A tryptophan set in a helix stands out at the binding site of this target, a nitroreductase family deazaflavin-dependent oxidoreductase from unclassified Chloroflexota. Every structure and effect on binding described here comes from computation, not experiment.

Target: MVAIWRLHRTAFRLSGGRLGARINGMPVLLLTTRGRKSGRPKSVALQYVPEGAGYAVIASYAGEDRDPAWWRNLKVHPEAEVLIGGKTTRIRAREIDGPERERLWRKAAALYPGYDKFRKWTARRIAVVLLEPIA

Starting binder: MSEEEKEKKLKETIKKLKKAYKEFEKLRKEWKKKFPKIDKKTERLFYKIQAASSNYFDVMNSNGDLPDAEETLEFLQKVIKLLRERLKQ

The binder has 89 residues in three helices. Its second helix meets that tryptophan, the target's Trp121, while its third faces the target's Arg36, Lys37 and Lys42. Each variant is compared with the parent, the best design so far. Edits always name binder residues.

If the binder carries Lys48Leu, does binding get stronger?

Prediction: No, it stays about the same. In the second helix, Lys48 forms a salt bridge with the target's Glu64, and leucine rests against that residue instead. Packing appears to make up for the lost charge pair. The parent stays.

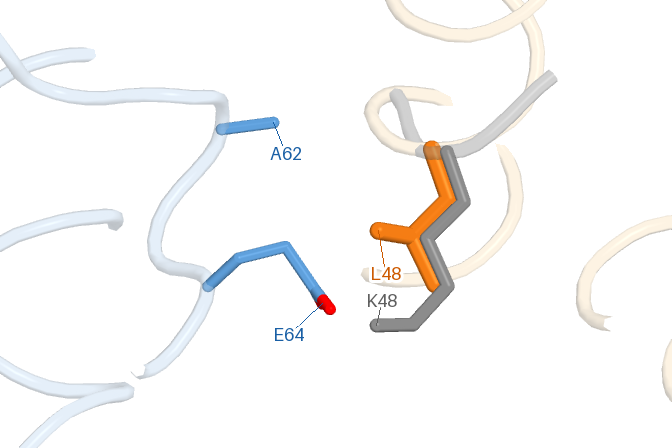
Lys48Leu beside the target's Ala62 and Glu64, with the old side chain gray, the new one orange and target residues blue. Only one of the repeated predictions is pictured each time, with dashes for its possible hydrogen bonds; some don't hold up in repeat predictions, and the text doesn't count them.

Is a variant with Glu43Asp and Lys48Met a tighter or a looser binder than the parent?

Prediction: Looser. Glu43, in the second helix, lies against the target's Lys117 and Trp121 and pairs with the lysine's charge. Aspartate, one carbon shorter, keeps neither contact. Met48 only grazes the target's Glu64, and the binder shifts. Either edit could be responsible.

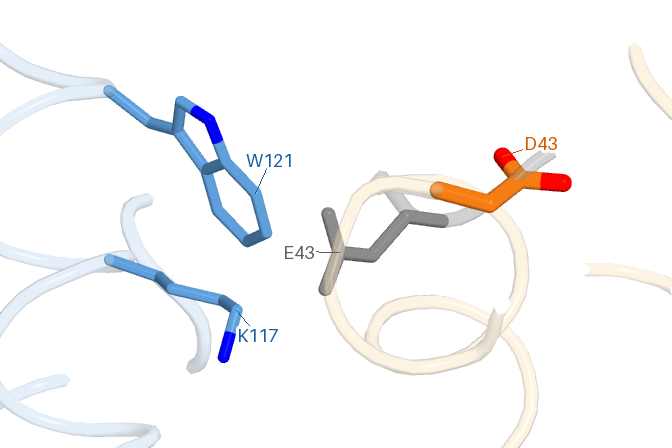
Glu43Asp with the target's Lys117 and Trp121.

What consequence do Glu43Asp and Phe75Met have for binding?

Prediction: It becomes weaker. Asp43 again lacks the salt bridge and only brushes the target's Trp121. In the third helix, Phe75 lies against the target's Glu64, whereas methionine settles on the target's Tyr61, and the binder shifts. The shared aspartate suggests that reach matters at position 43, though it is never tested alone.

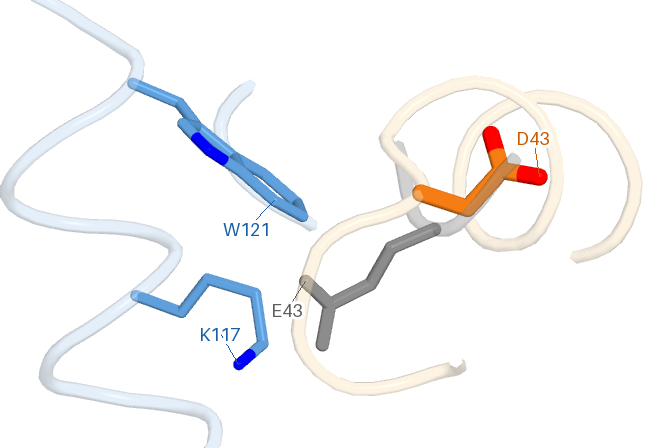
Glu43Asp near the target's Lys117 and Trp121.

A quick check on Asn55Gln: gain, loss or wash?

Prediction: A wash. The longer amide, in the second helix, keeps the hydrogen bond to the target's Tyr61 and adds packing against it. Elsewhere, the binder's Gly64 loses a backbone hydrogen bond to the target's Arg40, perhaps offsetting this. The edit is not kept.

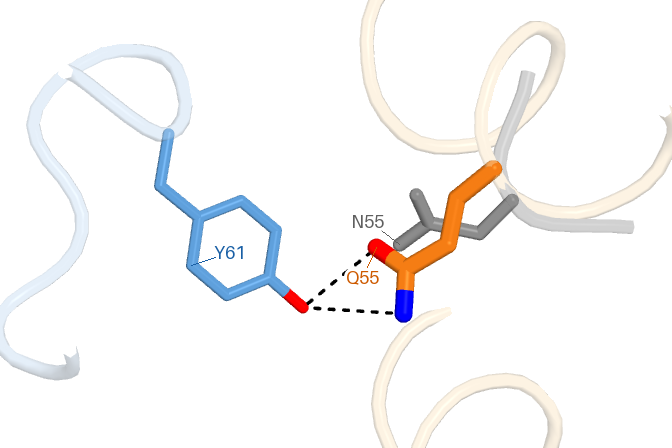
Asn55Gln with the target's Tyr61.

Does a variant with Arg44Lys, Phe46Ser and Asp68Ser show enhanced affinity?

Prediction: No, it is greatly diminished. In the parent, Arg44 lies on the target's Trp121 and hydrogen-bonds to its backbone, Phe46 touches the target's Met1, and Asp68 pairs with the target's Lys42. The variant cannot be placed reliably on the target, so the damage cannot be traced to one edit.

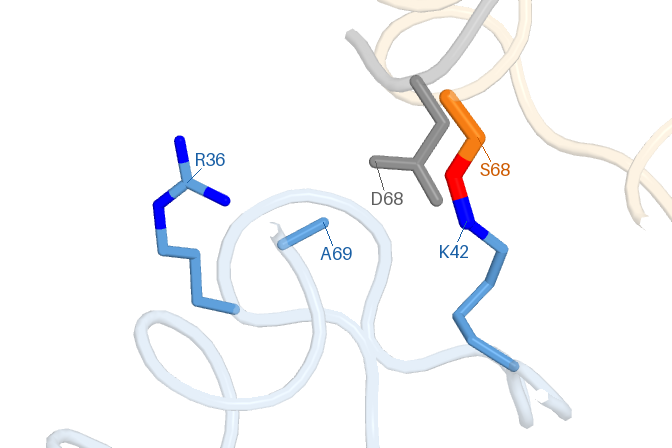
Asp68Ser with the target's Arg36, Lys42 and Ala69.

Would Pro67Glu strengthen binding?

Prediction: Yes, it would. Pro67, early in the third helix, rests on the target's Lys37. Glutamate keeps that contact and adds a salt bridge to the target's Arg36. A long acidic side chain seems well suited to this basic loop. This variant becomes the parent.

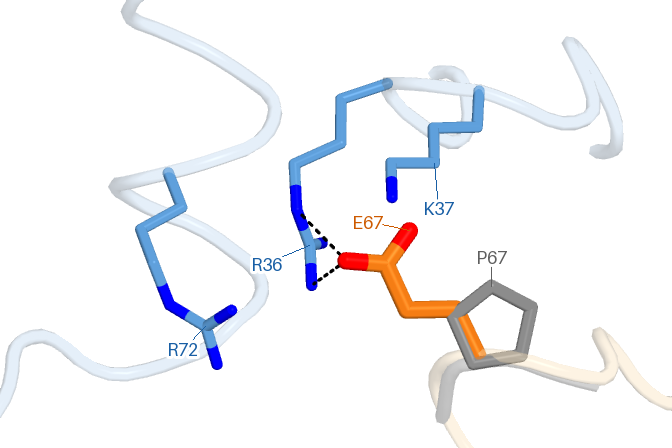
Pro67Glu with the target's Arg36, Lys37 and Arg72.

With Lys48Ala and Phe75Trp, is binding tighter or looser?

Prediction: Much looser. Alanine gives up the salt bridge to the target's Glu64 and puts no contact in its place. Trp75 still lies against that glutamate, but the binder shifts and loses contacts with the target's Ser38, Arg40 and Lys42. The shortened side chain, the bulkier ring or both may unseat it.

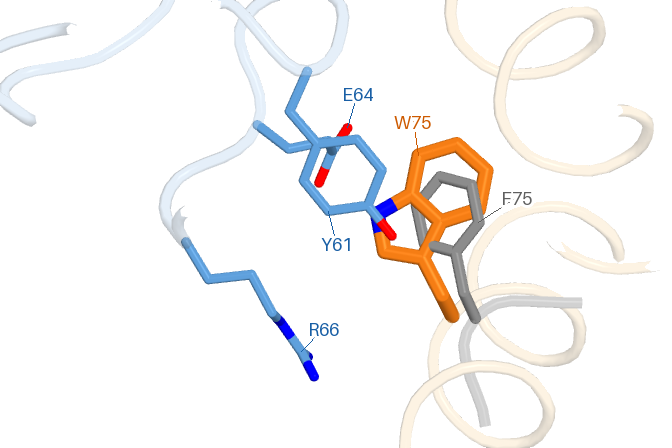
Phe75Trp with the target's Tyr61, Glu64 and Arg66.

What does Phe46Tyr do to binding?

Prediction: Very little. In this parent, Phe46 of the second helix has no lasting contact with the target, and tyrosine merely grazes the target's Met1. The added hydroxyl apparently finds little to do, and the parent stays.

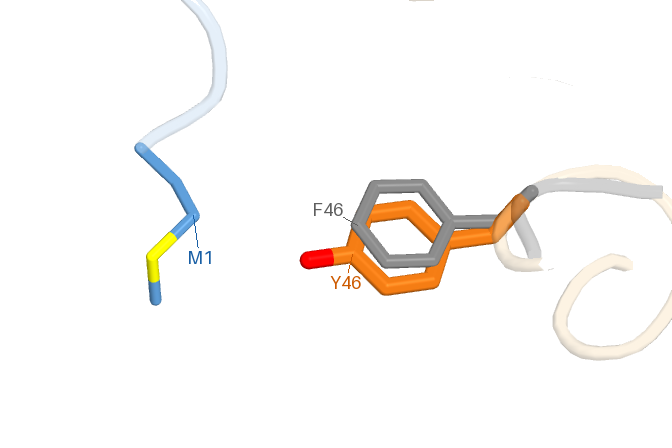
Phe46Tyr near the target's Met1.

Lys48Leu together with Gly64Pro: gain, loss or wash?

Prediction: A gain. Leucine again trades the salt bridge for packing on the target's Glu64. In the loop before the third helix, Gly64 skims the target's Arg40, and proline skims both Arg40 and Lys42. The binder's Tyr47 also gains contact with the target's Gly114. Since Lys48Leu alone was neutral earlier, proline may help by stiffening the loop, or the edits may work together. Both carry forward.

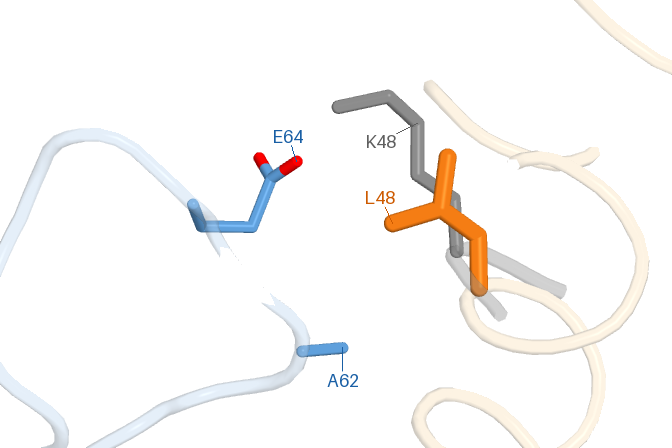
Lys48Leu with the target's Ala62 and Glu64.

Do Arg44Phe and Glu67Phe enhance affinity over the parent?

Prediction: No, it falls sharply. Phe44 loses arginine's contact with the target's Trp121, and Phe67 cannot form glutamate's salt bridge to the target's Arg36. The binder adopts another pose, where Phe67 only brushes the target's Ile23, Val28 and Ala45. Removing charged contacts from both helices probably undoes the original fit.

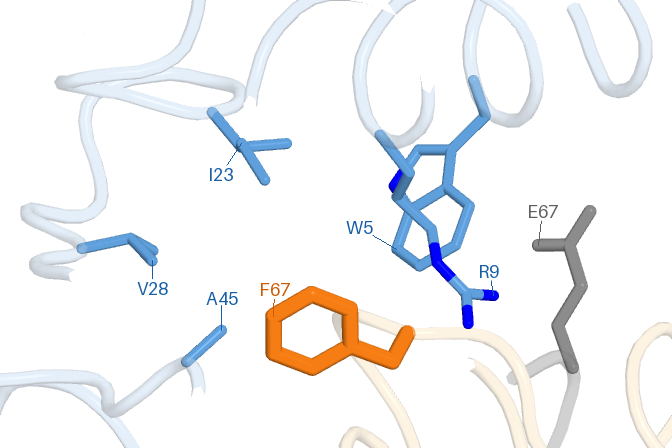
Glu67Phe near the target's Ile23, Val28 and Ala45, with the old binder laid onto the new pose.

If the binder carries Ala51Pro, Glu67Asp and Glu74Lys, does binding get stronger?

Prediction: No, it weakens. Pro51 sits closer against the target's Ala62 than alanine does, but proline can distort the second helix. Asp67 pairs with the target's Lys37 instead of Arg36. Lys74 loses glutamate's salt bridge to the target's Arg66, as expected when a charge is reversed. Any of these could contribute.

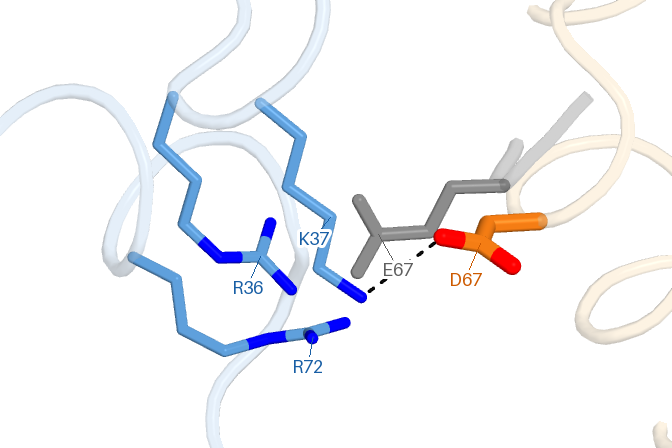
Glu67Asp with the target's Arg36, Lys37 and Arg72.

Is a variant with Arg44Phe and Tyr47Phe tighter or looser than the parent?

Prediction: Far looser. In the parent's second helix, Arg44 rests on the target's Trp121, and Tyr47 nestles among the target's Tyr112, Gly114, Lys117, Phe118 and Trp121. The variant binds in a different pose, with Phe44 on the target's Gly20 and Phe47 on its Leu83. Arg44Phe appeared in the earlier displaced variant too, so the missing tyrosine hydroxyl need not be the cause.

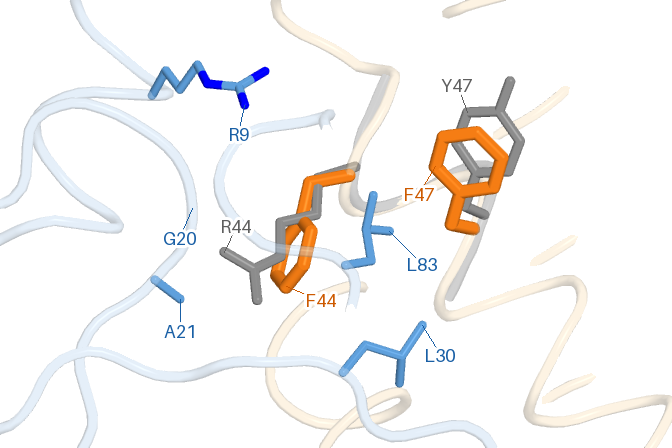
Tyr47Phe and Arg44Phe near the target's Gly20 and Leu83, with the old binder laid onto the new pose.

What consequence do Arg44Tyr and Glu67Arg have for binding?

Prediction: It becomes much weaker. Tyrosine replaces the arginine lying on the target's Trp121, and Arg67 puts a positive charge where glutamate meets the target's Arg36 and Lys37. Repulsion is plausible, but no trustworthy pose emerges to show it.

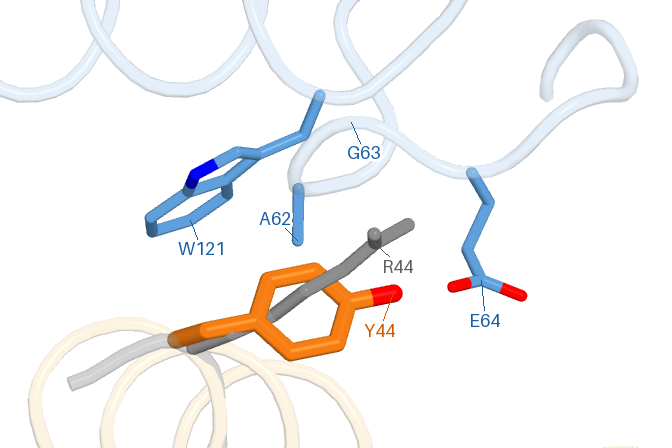
Arg44Tyr near the target's Glu64 and Trp121, with the variant laid onto the earlier design's pose.

A quick check on Lys32Arg, Asn55Gln and Lys88Ala: gain, loss or wash?

Prediction: A gain. Gln55 again adds packing to its hydrogen bond with the target's Tyr61, and the binder's Glu71 gains a salt bridge to the target's Arg66. Positions 32 and 88, in the first and third helices, make no lasting target contact before or after. Asn55Gln alone was neutral in the starting design, so the contacts do not fully explain the gain. All three edits enter the parent.

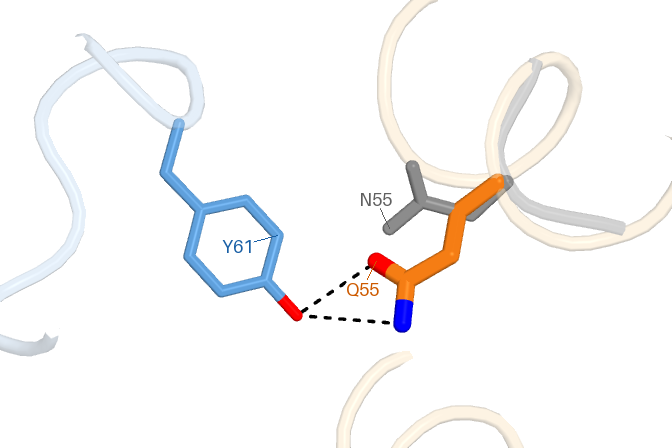
Asn55Gln beside the target's Tyr61.

Does a variant with Arg44Trp, Ile49Met and Gln55Trp show enhanced affinity?

Prediction: No, it is greatly diminished. Bulky rings replace the second-helix residues that hydrogen-bond to the target's Trp121 backbone and Tyr61, while Ile49 has no target contact to lose. Crowding and lost hydrogen bonds are possible causes, but the variant has no dependable pose.

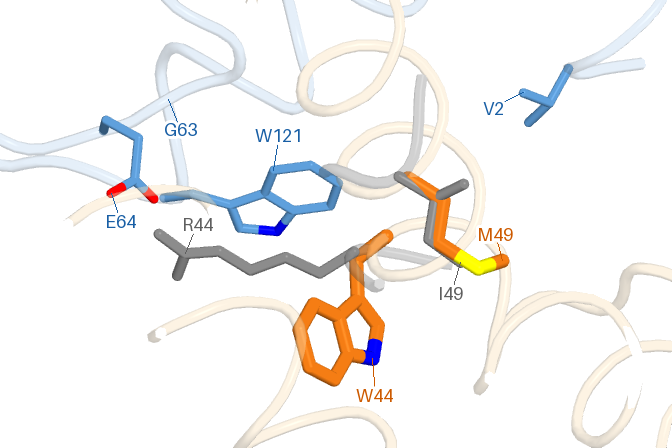
Arg44Trp and Ile49Met with the target's Val2, Glu64 and Trp121, the variant laid onto the earlier design's pose.

Would Phe35Tyr strengthen binding?

Prediction: No, it would stay about the same. Neither ring, in the loop after the first helix, engages the target. Contacts elsewhere with the target's Lys37 and Lys42 lapse without evident cost. The parent stays.

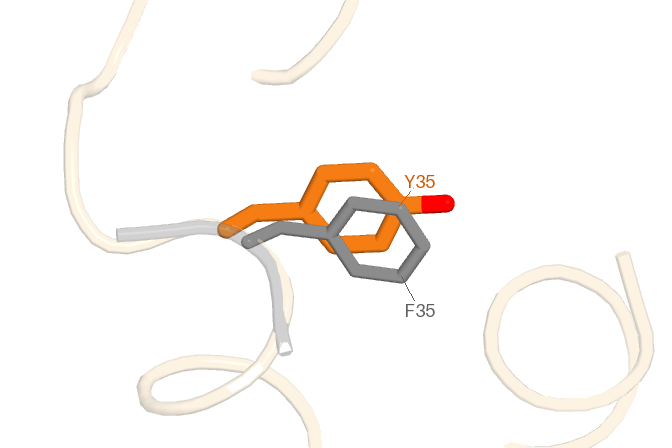
Phe35Tyr, with no target residue close enough to be drawn.

With Ser62Asn and Pro64Gln, is binding tighter or looser?

Prediction: Looser. In the binder's loop, Asn62 keeps serine's hydrogen bond to the backbone of the target's Ser43 and adds packing. Gln64 skims the target's Arg40 where proline skims Lys42. However, the binder's Asp65 loses its hydrogen bond to the target's Ser38, and Asp58 leaves the target's Val44. This fits a role for proline in shaping the loop, although Ser62Asn could share the blame.

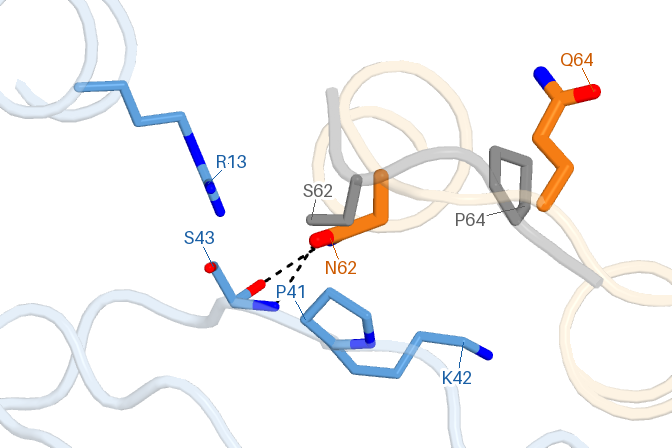
Ser62Asn and Pro64Gln with the target's Pro41, Lys42 and Ser43.

What does Gln77Glu do to binding?

Prediction: Essentially nothing. Neither residue at this third-helix position holds a contact with the target, so the new charge apparently has no partner there. The edit is not kept.

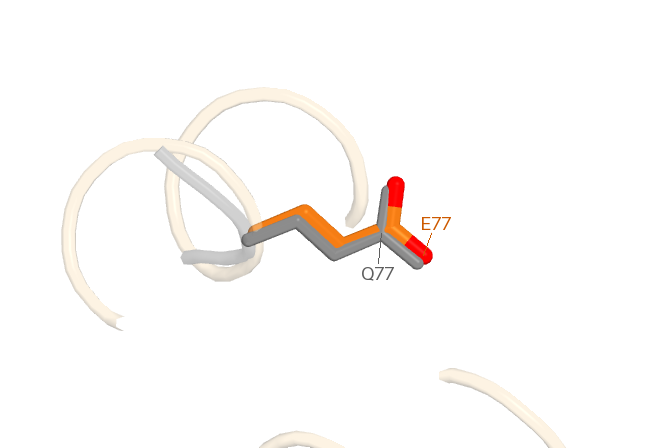
Gln77Glu, with no target residue close enough to be drawn.

Phe46Tyr together with Arg84Lys: gain, loss or wash?

Prediction: A wash. Neither position 46 nor position 84, in the third helix, engages the target before or after. The binder's Phe57 picks up contact with the target's Thr10 to no clear benefit, and the parent stays.

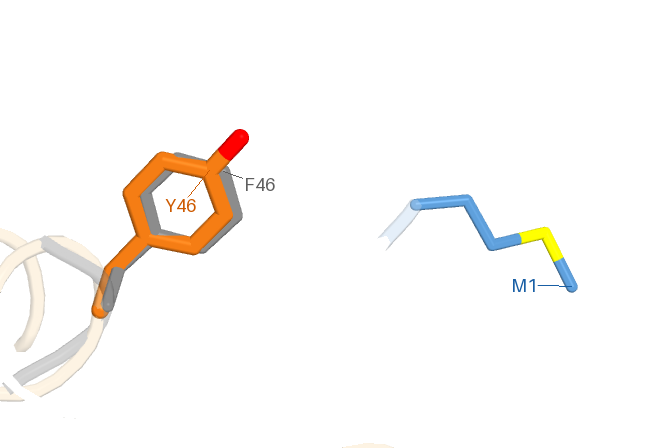
Phe46Tyr with the target's Met1.

The best design carries Lys32Arg, Lys48Leu, Asn55Gln, Gly64Pro, Pro67Glu and Lys88Ala. It is predicted to bind far better than the start, with a confidently modelled interface.

Final binder: MSEEEKEKKLKETIKKLKKAYKEFEKLRKEWRKKFPKIDKKTERLFYLIQAASSQYFDVMNSNPDLEDAEETLEFLQKVIKLLRERLAQ

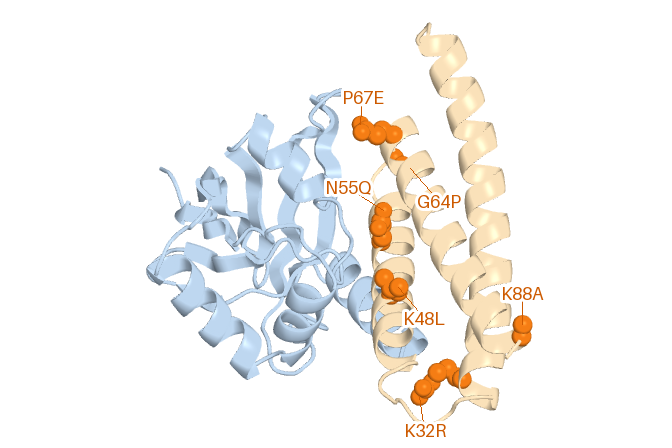
The final complex, with the target pale blue, the binder pale orange and side chains that differ from the start as orange spheres.

The predictions favor acidic binder residues facing the target's basic ones. Glu67 meets the target's Arg36, Lys37 and Arg72, Asp65 and Asp68 meet its Lys42, Glu71 meets its Arg66 and Arg72, and Asp58 meets its Arg9. Around the target's Trp121, they favor keeping the binder's long Glu43, hydrogen-bonding Arg44 and aromatic Tyr47. The binder's Leu48, Gln55 and Phe75 supply packing around the target's Tyr61 and Glu64, and proline appears to suit the binder's loop at 64.

They disfavor variants that shorten Glu43 or Glu67, reverse the charge at binder positions 67 or 74, or replace Arg44, although each of these came with other edits. Conservative swaps at binder positions 35, 46, 77 and 84 are predicted to offer little.